Mutations in a minibinder against a stress-response A/B barrel protein

The target was a stress-response A/B barrel domain-containing protein from Chaetomiaceae.

Target sequence: MPRCIHRETFFKVPDQEGVQKLLEAYRVLEKNQNRNGKPYILNLRAEQVLDDPRSKGYTVMAKMTFRDREDMQYFDGWCEAHETLKKTAMEVTTERPLVIGFKGEEMADIPPAERAEEGSAKTRTNSTDSITGP

Starting binder, the first reference: SEAEKQRLIDVLHKELVKIMHKWRRKYSSEERIQANVTRDFERVVESLGLSGEQRRTAATVLTRFLQMQNI

Predicted structure:
Amino acid sequence: MPRCIHRETFFKVPDQEGVQKLLEAYRVLEKNQNRNGKPYILNLRAEQVLDDPRSKGYTVMAKMTFRDREDMQYFDGWCEAHETLKKTAMEVTTERPLVIGFKGEEMADIPPAERAEEGSAKTRTNSTDSITGP
Amino acid sequence: SEAEKQRLIDVLHKELVKIMHKWRRKYSSEERIQANVTRDFERVVESLGLSGEQRRTAATVLTRFLQMQNI
Repeated sequence: MPRCIHRETFFKVPDQEGVQKLLEAYRVLEKNQNRNGKPYILNLRAEQVLDDPRSKGYTVMAKMTFRDREDMQYFDGWCEAHETLKKTAMEVTTERPLVIGFKGEEMADIPPAERAEEGSAKTRTNSTDSITGP
Repeated sequence: SEAEKQRLIDVLHKELVKIMHKWRRKYSSEERIQANVTRDFERVVESLGLSGEQRRTAATVLTRFLQMQNI
């Protein structure tokens, strides 16, 4: 069984207005993200980084989990909701973000009844676009 | 003028997304994809007859667009 992939992205956003714009863009991403009409990004969250000199000027952190490499590759190259986020990031950042990926655990089994009750990003179906490649 | 600059940015970004998807269908190497995107985008910009300020804006848009890939 393949292990999930965790992804963390850190941004240098100099203006607090830009920080709030980027955090809102991640909320929009969470609501609109889909692959073939189904949410595919697990545990998506973005936060403002605490003011600490050890943070090296990074001000926004986002984290997300992908079931497998295929979903991560779809996120990187084909997800329309992600393209909208990329545009906001382009407008508010001053340099290349830091992107860290690593392997996680195998996905835990979830009883079908509990899965049907979920109203979070895992069950969102508000985007209609799909891409057949890669 | 700021509105015109934003409209230019929006148009150029849409062109970059189209060009990027074209090359992603053909190659898997990010380096190769971005090199071809850069070449195609520069041809588009040259064809538009932009002012000096507009060309600087286009260069910035390209650089930041590439920096935001895979975030």

All structures and binding effects described here, however plausible, were computed rather than measured.

Design 1 introduced Val61Pro and Gln67Glu into binder helix 3, where Val61 grazed target Met90 and Gln67 lay against target Arg96. With these mutations, the binder was predicted to grip the target worse. The contacts hardly changed, and Glu67 formed no salt bridge. Proline, which lacks a backbone NH, may have strained the helix.

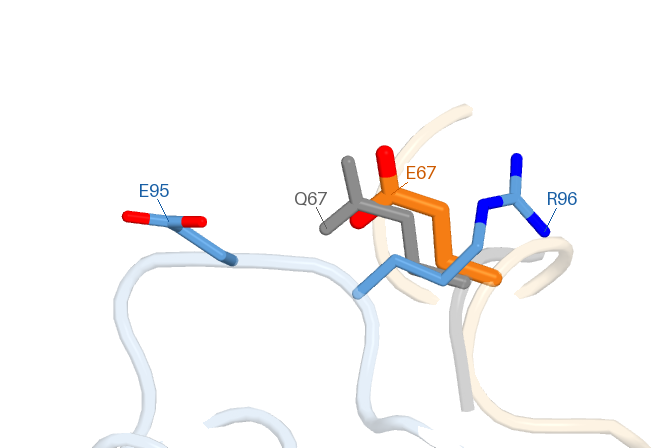
Gln67Glu near target Glu95 and Arg96, with the old side chain gray, the new one orange and target residues blue. Only one of the repeated predictions is pictured each time, with dashes for its possible hydrogen bonds; the description keeps to bonds found in a majority of the models.

Design 2 combined His13Phe and His21Arg in helix 1. His13 had rested on target Lys87 and Met90, and His21 on target Trp78. Relative to the reference, the predicted interaction was stronger, and this design became the reference. Phe13 kept the same partners, plausibly suiting their nonpolar stretches better. Arg21 stayed against Trp78 while adding a hydrogen bond to its backbone and a salt bridge to target Glu80. Either mutation could explain the gain.

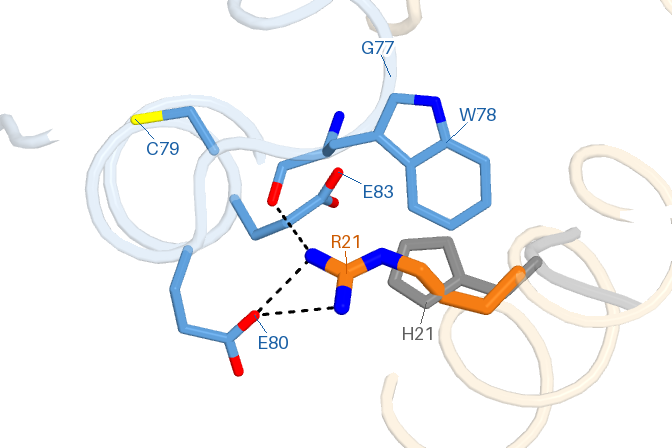
His21Arg beside target Gly77, Trp78, Cys79, Glu80 and Glu83.

Design 3 carried Arg64Tyr and Met68Trp. Arg64 had hydrogen-bonded to target Thr93 and the Met90 backbone, while Met68 nestled against target Ala89, Met90 and Pro97. The variant's predicted grip was far looser than before. No reliable binding arrangement emerged, perhaps because rigid rings could not fit where flexible side chains had.

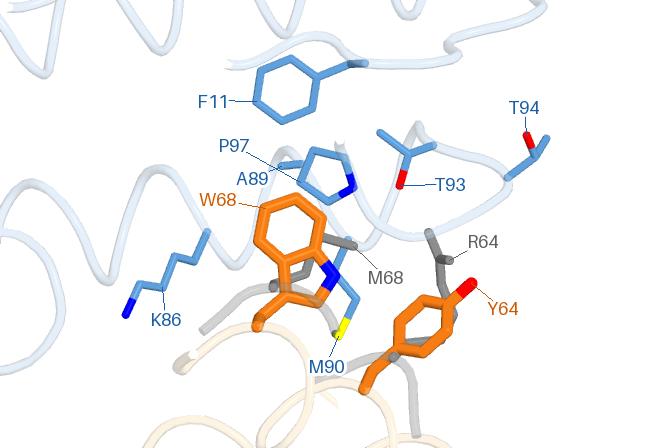
Arg64Tyr and Met68Trp among target residues including Ala89, Met90, Thr93 and Pro97.

Design 4 made Phe13Leu, Arg21Lys, Arg25Thr and Arg64Gln. Phe13 had touched target Lys87 and Met90, Arg21 and Arg25 lay on target Trp78, and Arg64 bonded to target Met90 and Thr93. The binder was predicted to hold the target less well. Leu13 lost Lys87, Lys21 lacked the Glu80 salt bridge and the backbone bond, and Gln64 made no hydrogen bonds to the target. Arginine's reach and multiple donors were probably missed.

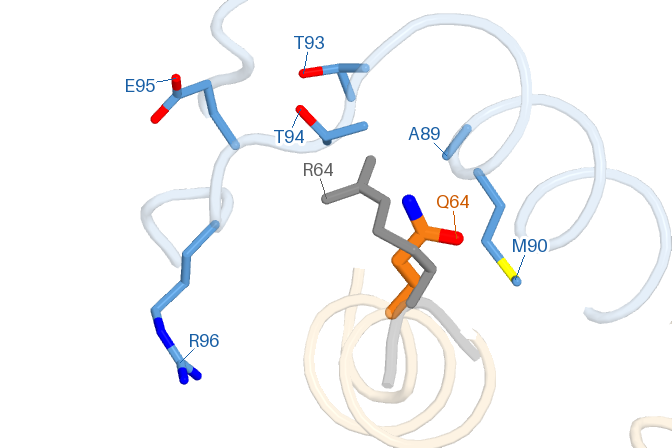
Arg64Gln near target Met90, Thr93 and Thr94.

Design 5 paired Lys14Pro, in helix 1, with Asn70Gly, in the terminal loop. Lys14 had no lasting target contact, and the Asn70 backbone bonded to target Arg7. The modelled interaction became stronger, and both mutations entered the reference. Gly70 kept the backbone bond, while binder Phe13 gained target Lys86 and binder Val17 gained target Glu83. Altered backbone geometry may have reseated the binder.

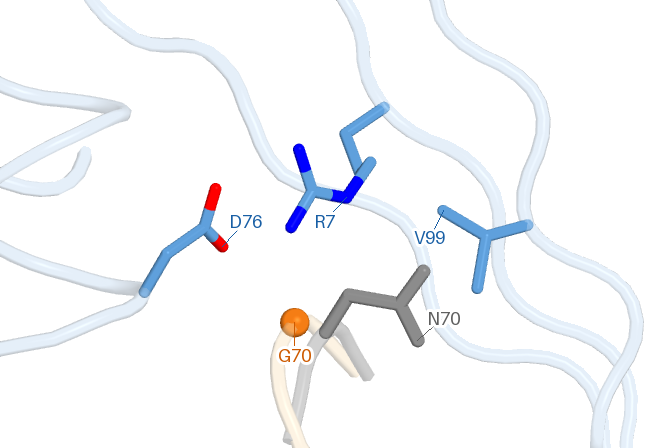
Asn70Gly with target Arg7, Asp76 and Val99.

Design 6 introduced Val17Phe and Arg25Ile, at helix 1 positions touching target Glu83 and Trp78, respectively. Its predicted grip was looser than the reference's. Both partners were retained, so the contacts offered no explanation, although isoleucine cannot offer an aromatic ring the positive charge that arginine can.

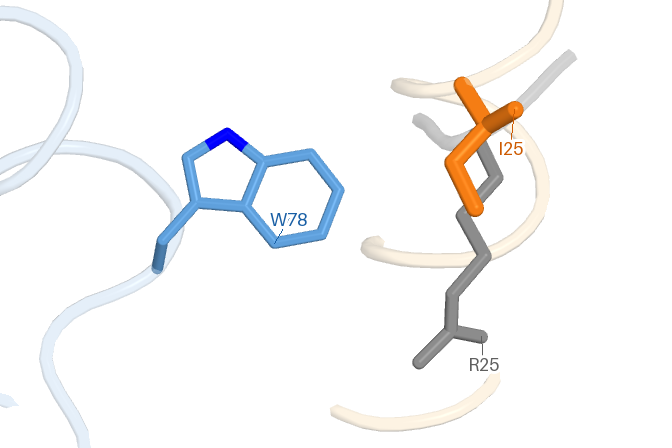
Arg25Ile next to target Trp78.

Design 7 carried Ile9Val and Phe65Trp. Ile9, in helix 1, had leaned on target Met90, which Phe65 only brushed from helix 3. This binder was predicted to grip worse. Trp65 reached Met90, but the shorter Val9 merely skimmed it, suggesting that the added bulk did not make up for the lost contact.

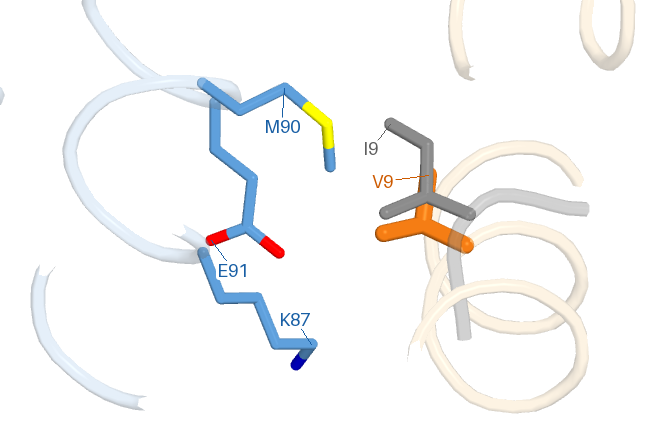
Ile9Val near target Lys87, Met90 and Glu91.

Design 8 made Val61Ile and Phe65Tyr, both at the fringe of target Met90. The predicted interaction was neither stronger nor weaker, and the reference stood. Both new residues settled against Met90 and Tyr65 hydrogen-bonded to target Glu83, but binder Phe13 lost target Lys86. The changes may have offset each other.

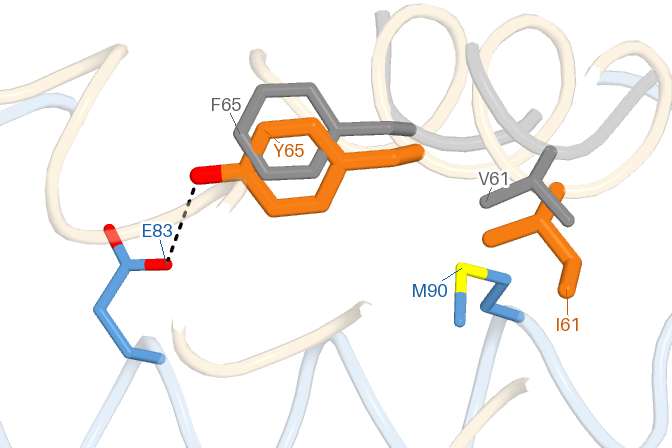
Val61Ile and Phe65Tyr with target Glu83 and Met90.

Design 9 combined Arg24His and Gln67Asp. Arg24 had spanned target Gly77 and Trp78, and Gln67 adjoined target Arg96. The variant's computed hold was looser than before. Asp67 formed a salt bridge with Arg96, but His24 no longer reached Trp78. An exposed charge pair, competing with water, may have been worth less than that packing.

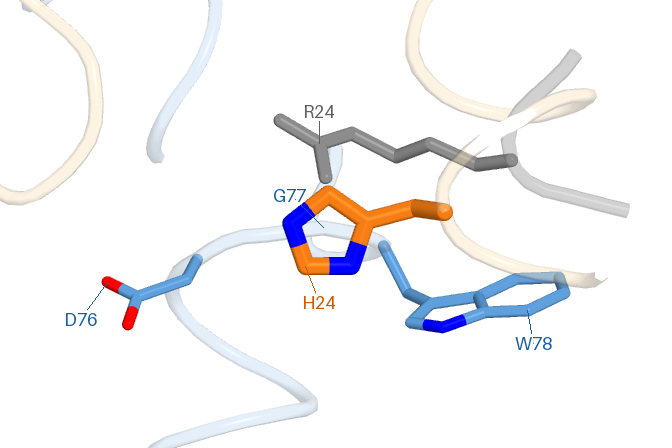
Arg24His beside target Asp76, Gly77 and Trp78.

Design 10 introduced Trp23His, Gln34Phe, Glu53Lys and Gln67Leu. Of the old residues, only Gln67 steadily touched the target, at Arg96. The binder was predicted to grip better and became the reference. Leu67 stayed against Arg96, possibly favoring its aliphatic stem, while the other new residues remained off the interface. Binder Ile71 gained target Leu85, although binder Arg64 lost its bonds to target Thr93. No mutation could be credited alone.

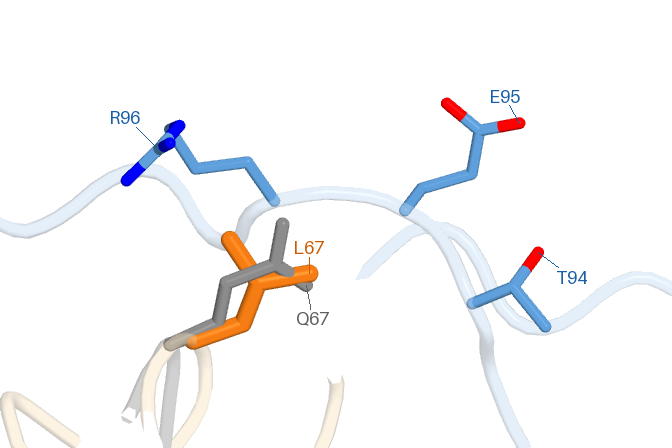
Gln67Leu near target Thr94, Glu95 and Arg96.

Design 11 made Arg43Gly and Ser47Ala, at helix 2 positions without persistent target contacts. The predicted interaction was essentially unchanged, and neither mutation was kept. Both new residues stayed clear of the target, which probably explained the tolerance.

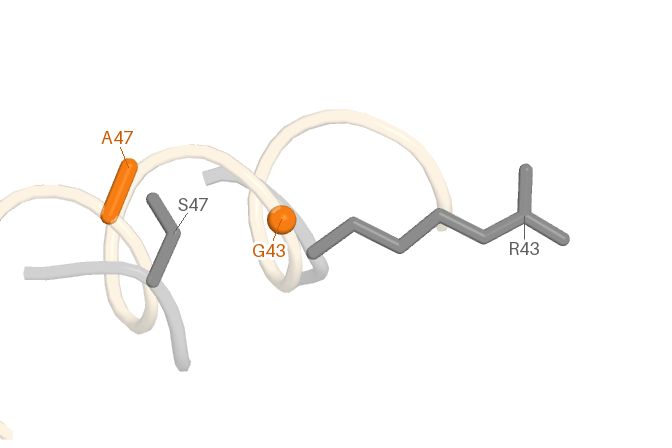
Arg43Gly and Ser47Ala, with no target residue near enough to draw.

Design 12 paired Ile9Leu with Gln69Met. Ile9 had contacted target Met90, and Gln69 lightly touched target Asp76 and Lys86. The predicted grip was far looser. Leu9 traded Met90 for target Lys87 and Glu91, hinting that shape mattered as well as hydrophobicity. Met69 only grazed Lys86 and lacked the amide that had bonded to it in some earlier models.

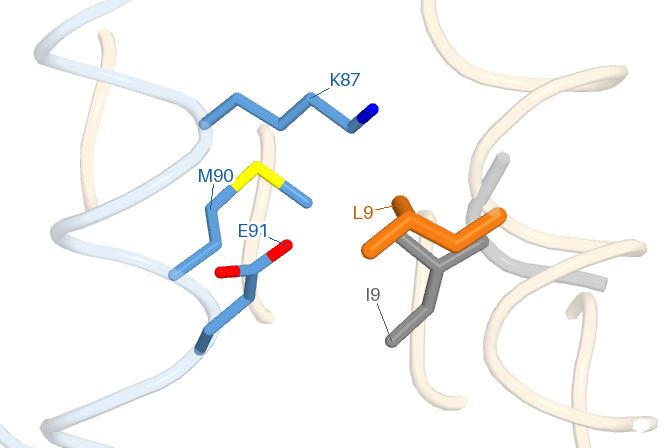
Ile9Leu with target Lys87, Met90 and Glu91.

Design 13 carried Arg32Ile and Glu42Ala, replacing helix 2 residues that did not engage the target. The binder was expected to grip about as well as the reference, which was retained. The contacts were unchanged, suggesting that these charges mattered little to binding.

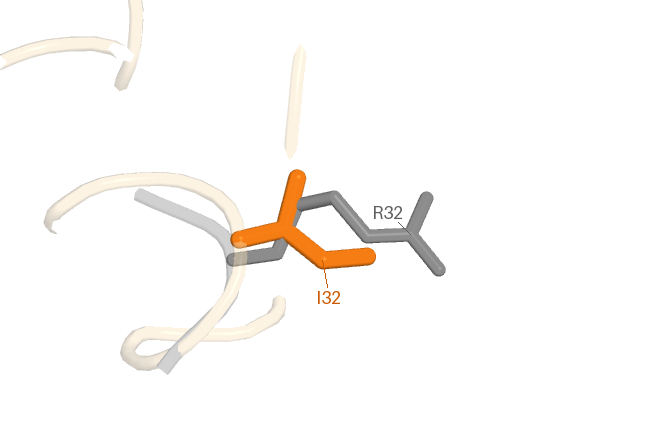
Arg32Ile, with no target residue within drawing range.

Design 14 combined Phe13Leu and Met68Asn. Phe13 had covered target Glu83, Lys87 and Met90, and Met68 had met target Ala89, Met90, Thr93 and Pro97. The modelled interaction was far weaker, and the binder could not be placed with confidence. Shrinking both residues, and making one polar, probably stripped away the hydrophobic packing around Met90.

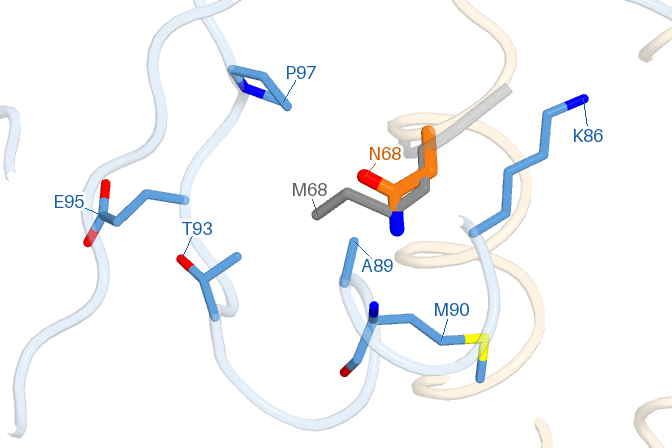
Met68Asn, overlaid on the earlier design's pose, near target Ala89, Met90, Thr93 and Pro97.

Design 15 made Gln6Asn, Phe13Trp, Met68Asn and Gln69Met. Gln6 had hydrogen-bonded to target Glu91, Phe13 and Met68 flanked target Met90, and Gln69 skimmed target Asp76 and Lys86. The predicted hold was much looser. Asn6 lost Glu91, and Asn68 retained only target Pro97. Trp13 exchanged target Glu83 for Lys86, and the Met69 backbone bonded to Lys86, apparently without compensating for the shortened side chains.

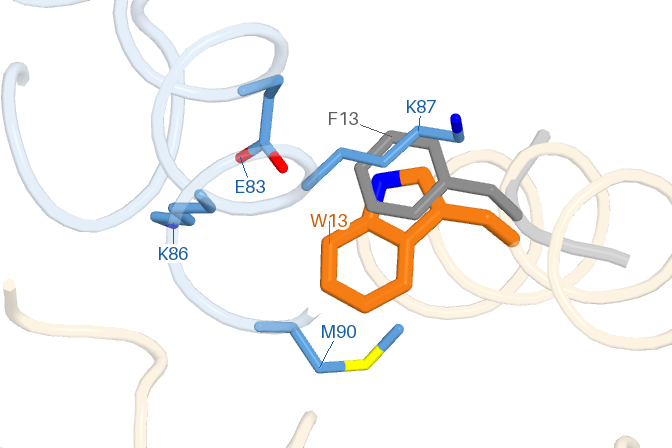
Phe13Trp among target Glu83, Lys86, Lys87 and Met90.

Design 16 introduced Ile9Ala and Leu67Gln, at residues resting on target Met90 and Arg96, respectively. The binder was predicted to grip worse. Ala9 lost touch with the target, while Gln67 kept Arg96 and binder Arg64 regained its bonds to target Thr93. Those bonds seemingly did not repay the reduced nonpolar surface.

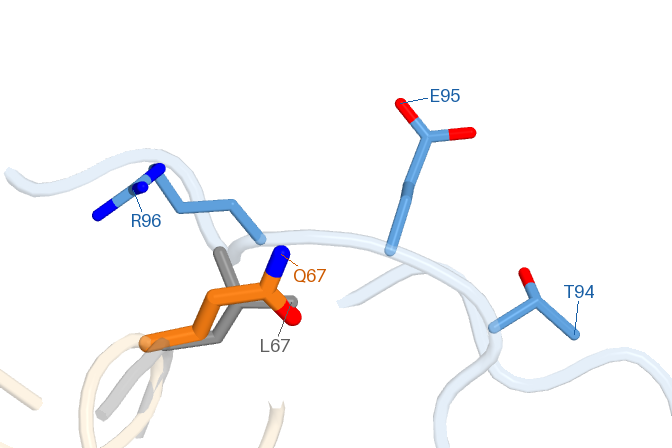
Leu67Gln beside target Thr94, Glu95 and Arg96.

Design 17 carried Arg25Ile, Met68Ile, Gln69Tyr and Ile71Thr. Arg25 had touched target Trp78, Met68 the patch around target Met90, and Gln69, faintly, target Asp76 and Lys86. The terminal Ile71 sat among target Thr9, Phe11, Leu85, Lys86 and Pro97. The computed interaction was far weaker. Ile25 and binder Arg24 both left Trp78, Ile68 lost target Thr93, Tyr69 only brushed target Arg96, and Thr71 lost Leu85 and Lys86. Packing losses at both ends of the interface were the likely cause.

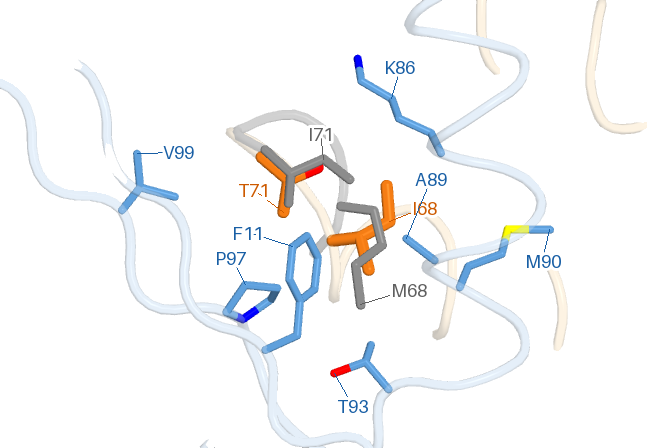
Met68Ile and Ile71Thr near target Phe11, Lys86, Ala89, Met90 and Pro97.

Design 18 paired Phe65Trp with Leu67Gln. Phe65 had grazed target Met90, and Leu67 lay along target Arg96. The predicted grip was looser than before. Trp65 contacted target Lys86 and Met90, and Gln67 kept Arg96, but binder Phe13 lost Met90 and binder Arg64 lost its bond to that residue's backbone. The larger ring may have crowded its neighbors.

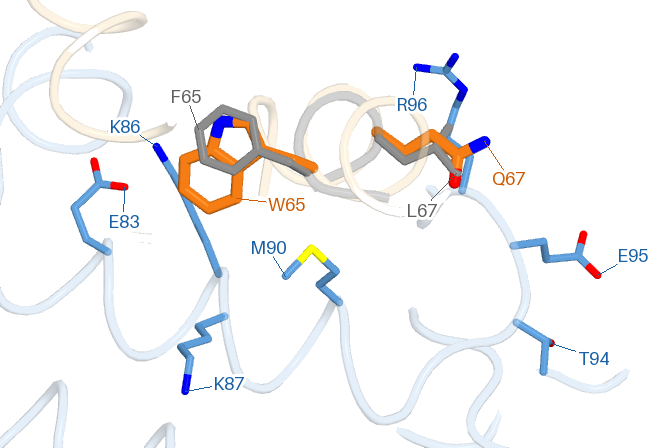
Phe65Trp and Leu67Gln with target residues including Lys86, Met90 and Arg96.

Design 19 made Arg25Phe and Gln69Leu, where the old residues touched target Trp78 and, lightly, target Asp76 and Lys86, respectively. The binder was predicted to hold the target less well. Phe25 moved to target Gln73 and Gly77, the Leu69 backbone bonded to target Arg96, and binder Arg24 lost Trp78. The binder appeared to have shifted to a less favorable position.

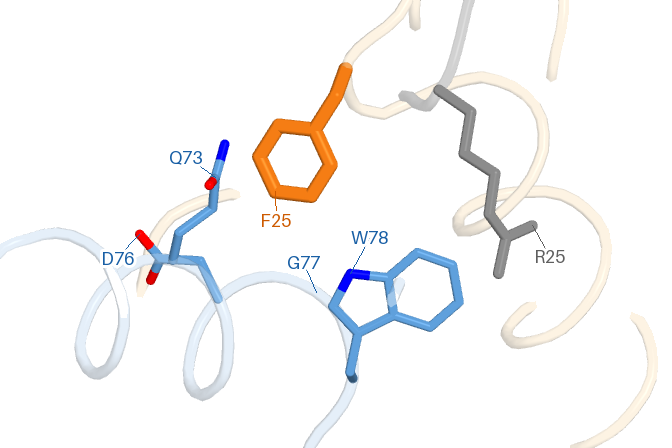
Arg25Phe, with the old binder overlaid on the new pose, near target Gln73, Asp76, Gly77 and Trp78.

Design 10 was the best overall, with a confidently modelled interface and far better predicted binding than the start. It carried His13Phe, Lys14Pro, His21Arg, Trp23His, Gln34Phe, Glu53Lys, Gln67Leu and Asn70Gly.

Final sequence: SEAEKQRLIDVLFPELVKIMRKHRRKYSSEERIFANVTRDFERVVESLGLSGKQRRTAATVLTRFLLMQGI

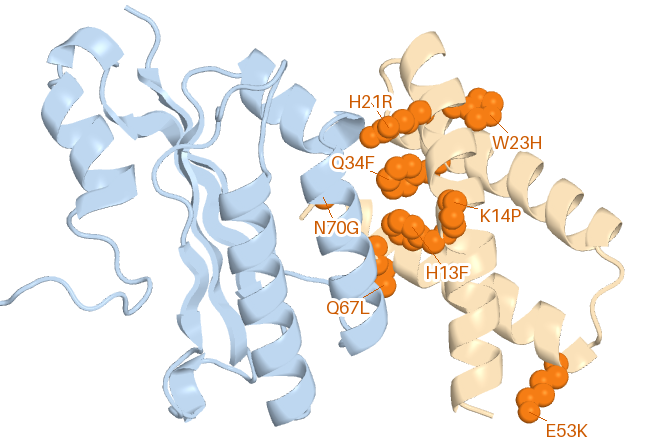
The final complex, with the target pale blue, the binder pale orange and side chains differing from the start as orange spheres.

Although no mutation was tested alone, the predictions favored closely fitted hydrophobic side chains around target Met90, namely binder Ile9, Phe13 and Met68, with Arg64 bonding to the target backbone. They also favored binder Arg21, Arg24 and Arg25 against target Trp78, with Arg21 reaching target Glu80. Toward the binder's end, they favored Leu67 along target Arg96, Gln69 near target Lys86, Gly70 with its backbone bonded to target Arg7, and Ile71 against target Phe11 and Pro97. The helix 2 surface appeared tolerant. Predicted binding fell in designs that placed an acid at binder position 67 or tryptophan at 65, or replaced Ile9, Arg25 or Gln69, and it fell sharply whenever Met68 was replaced.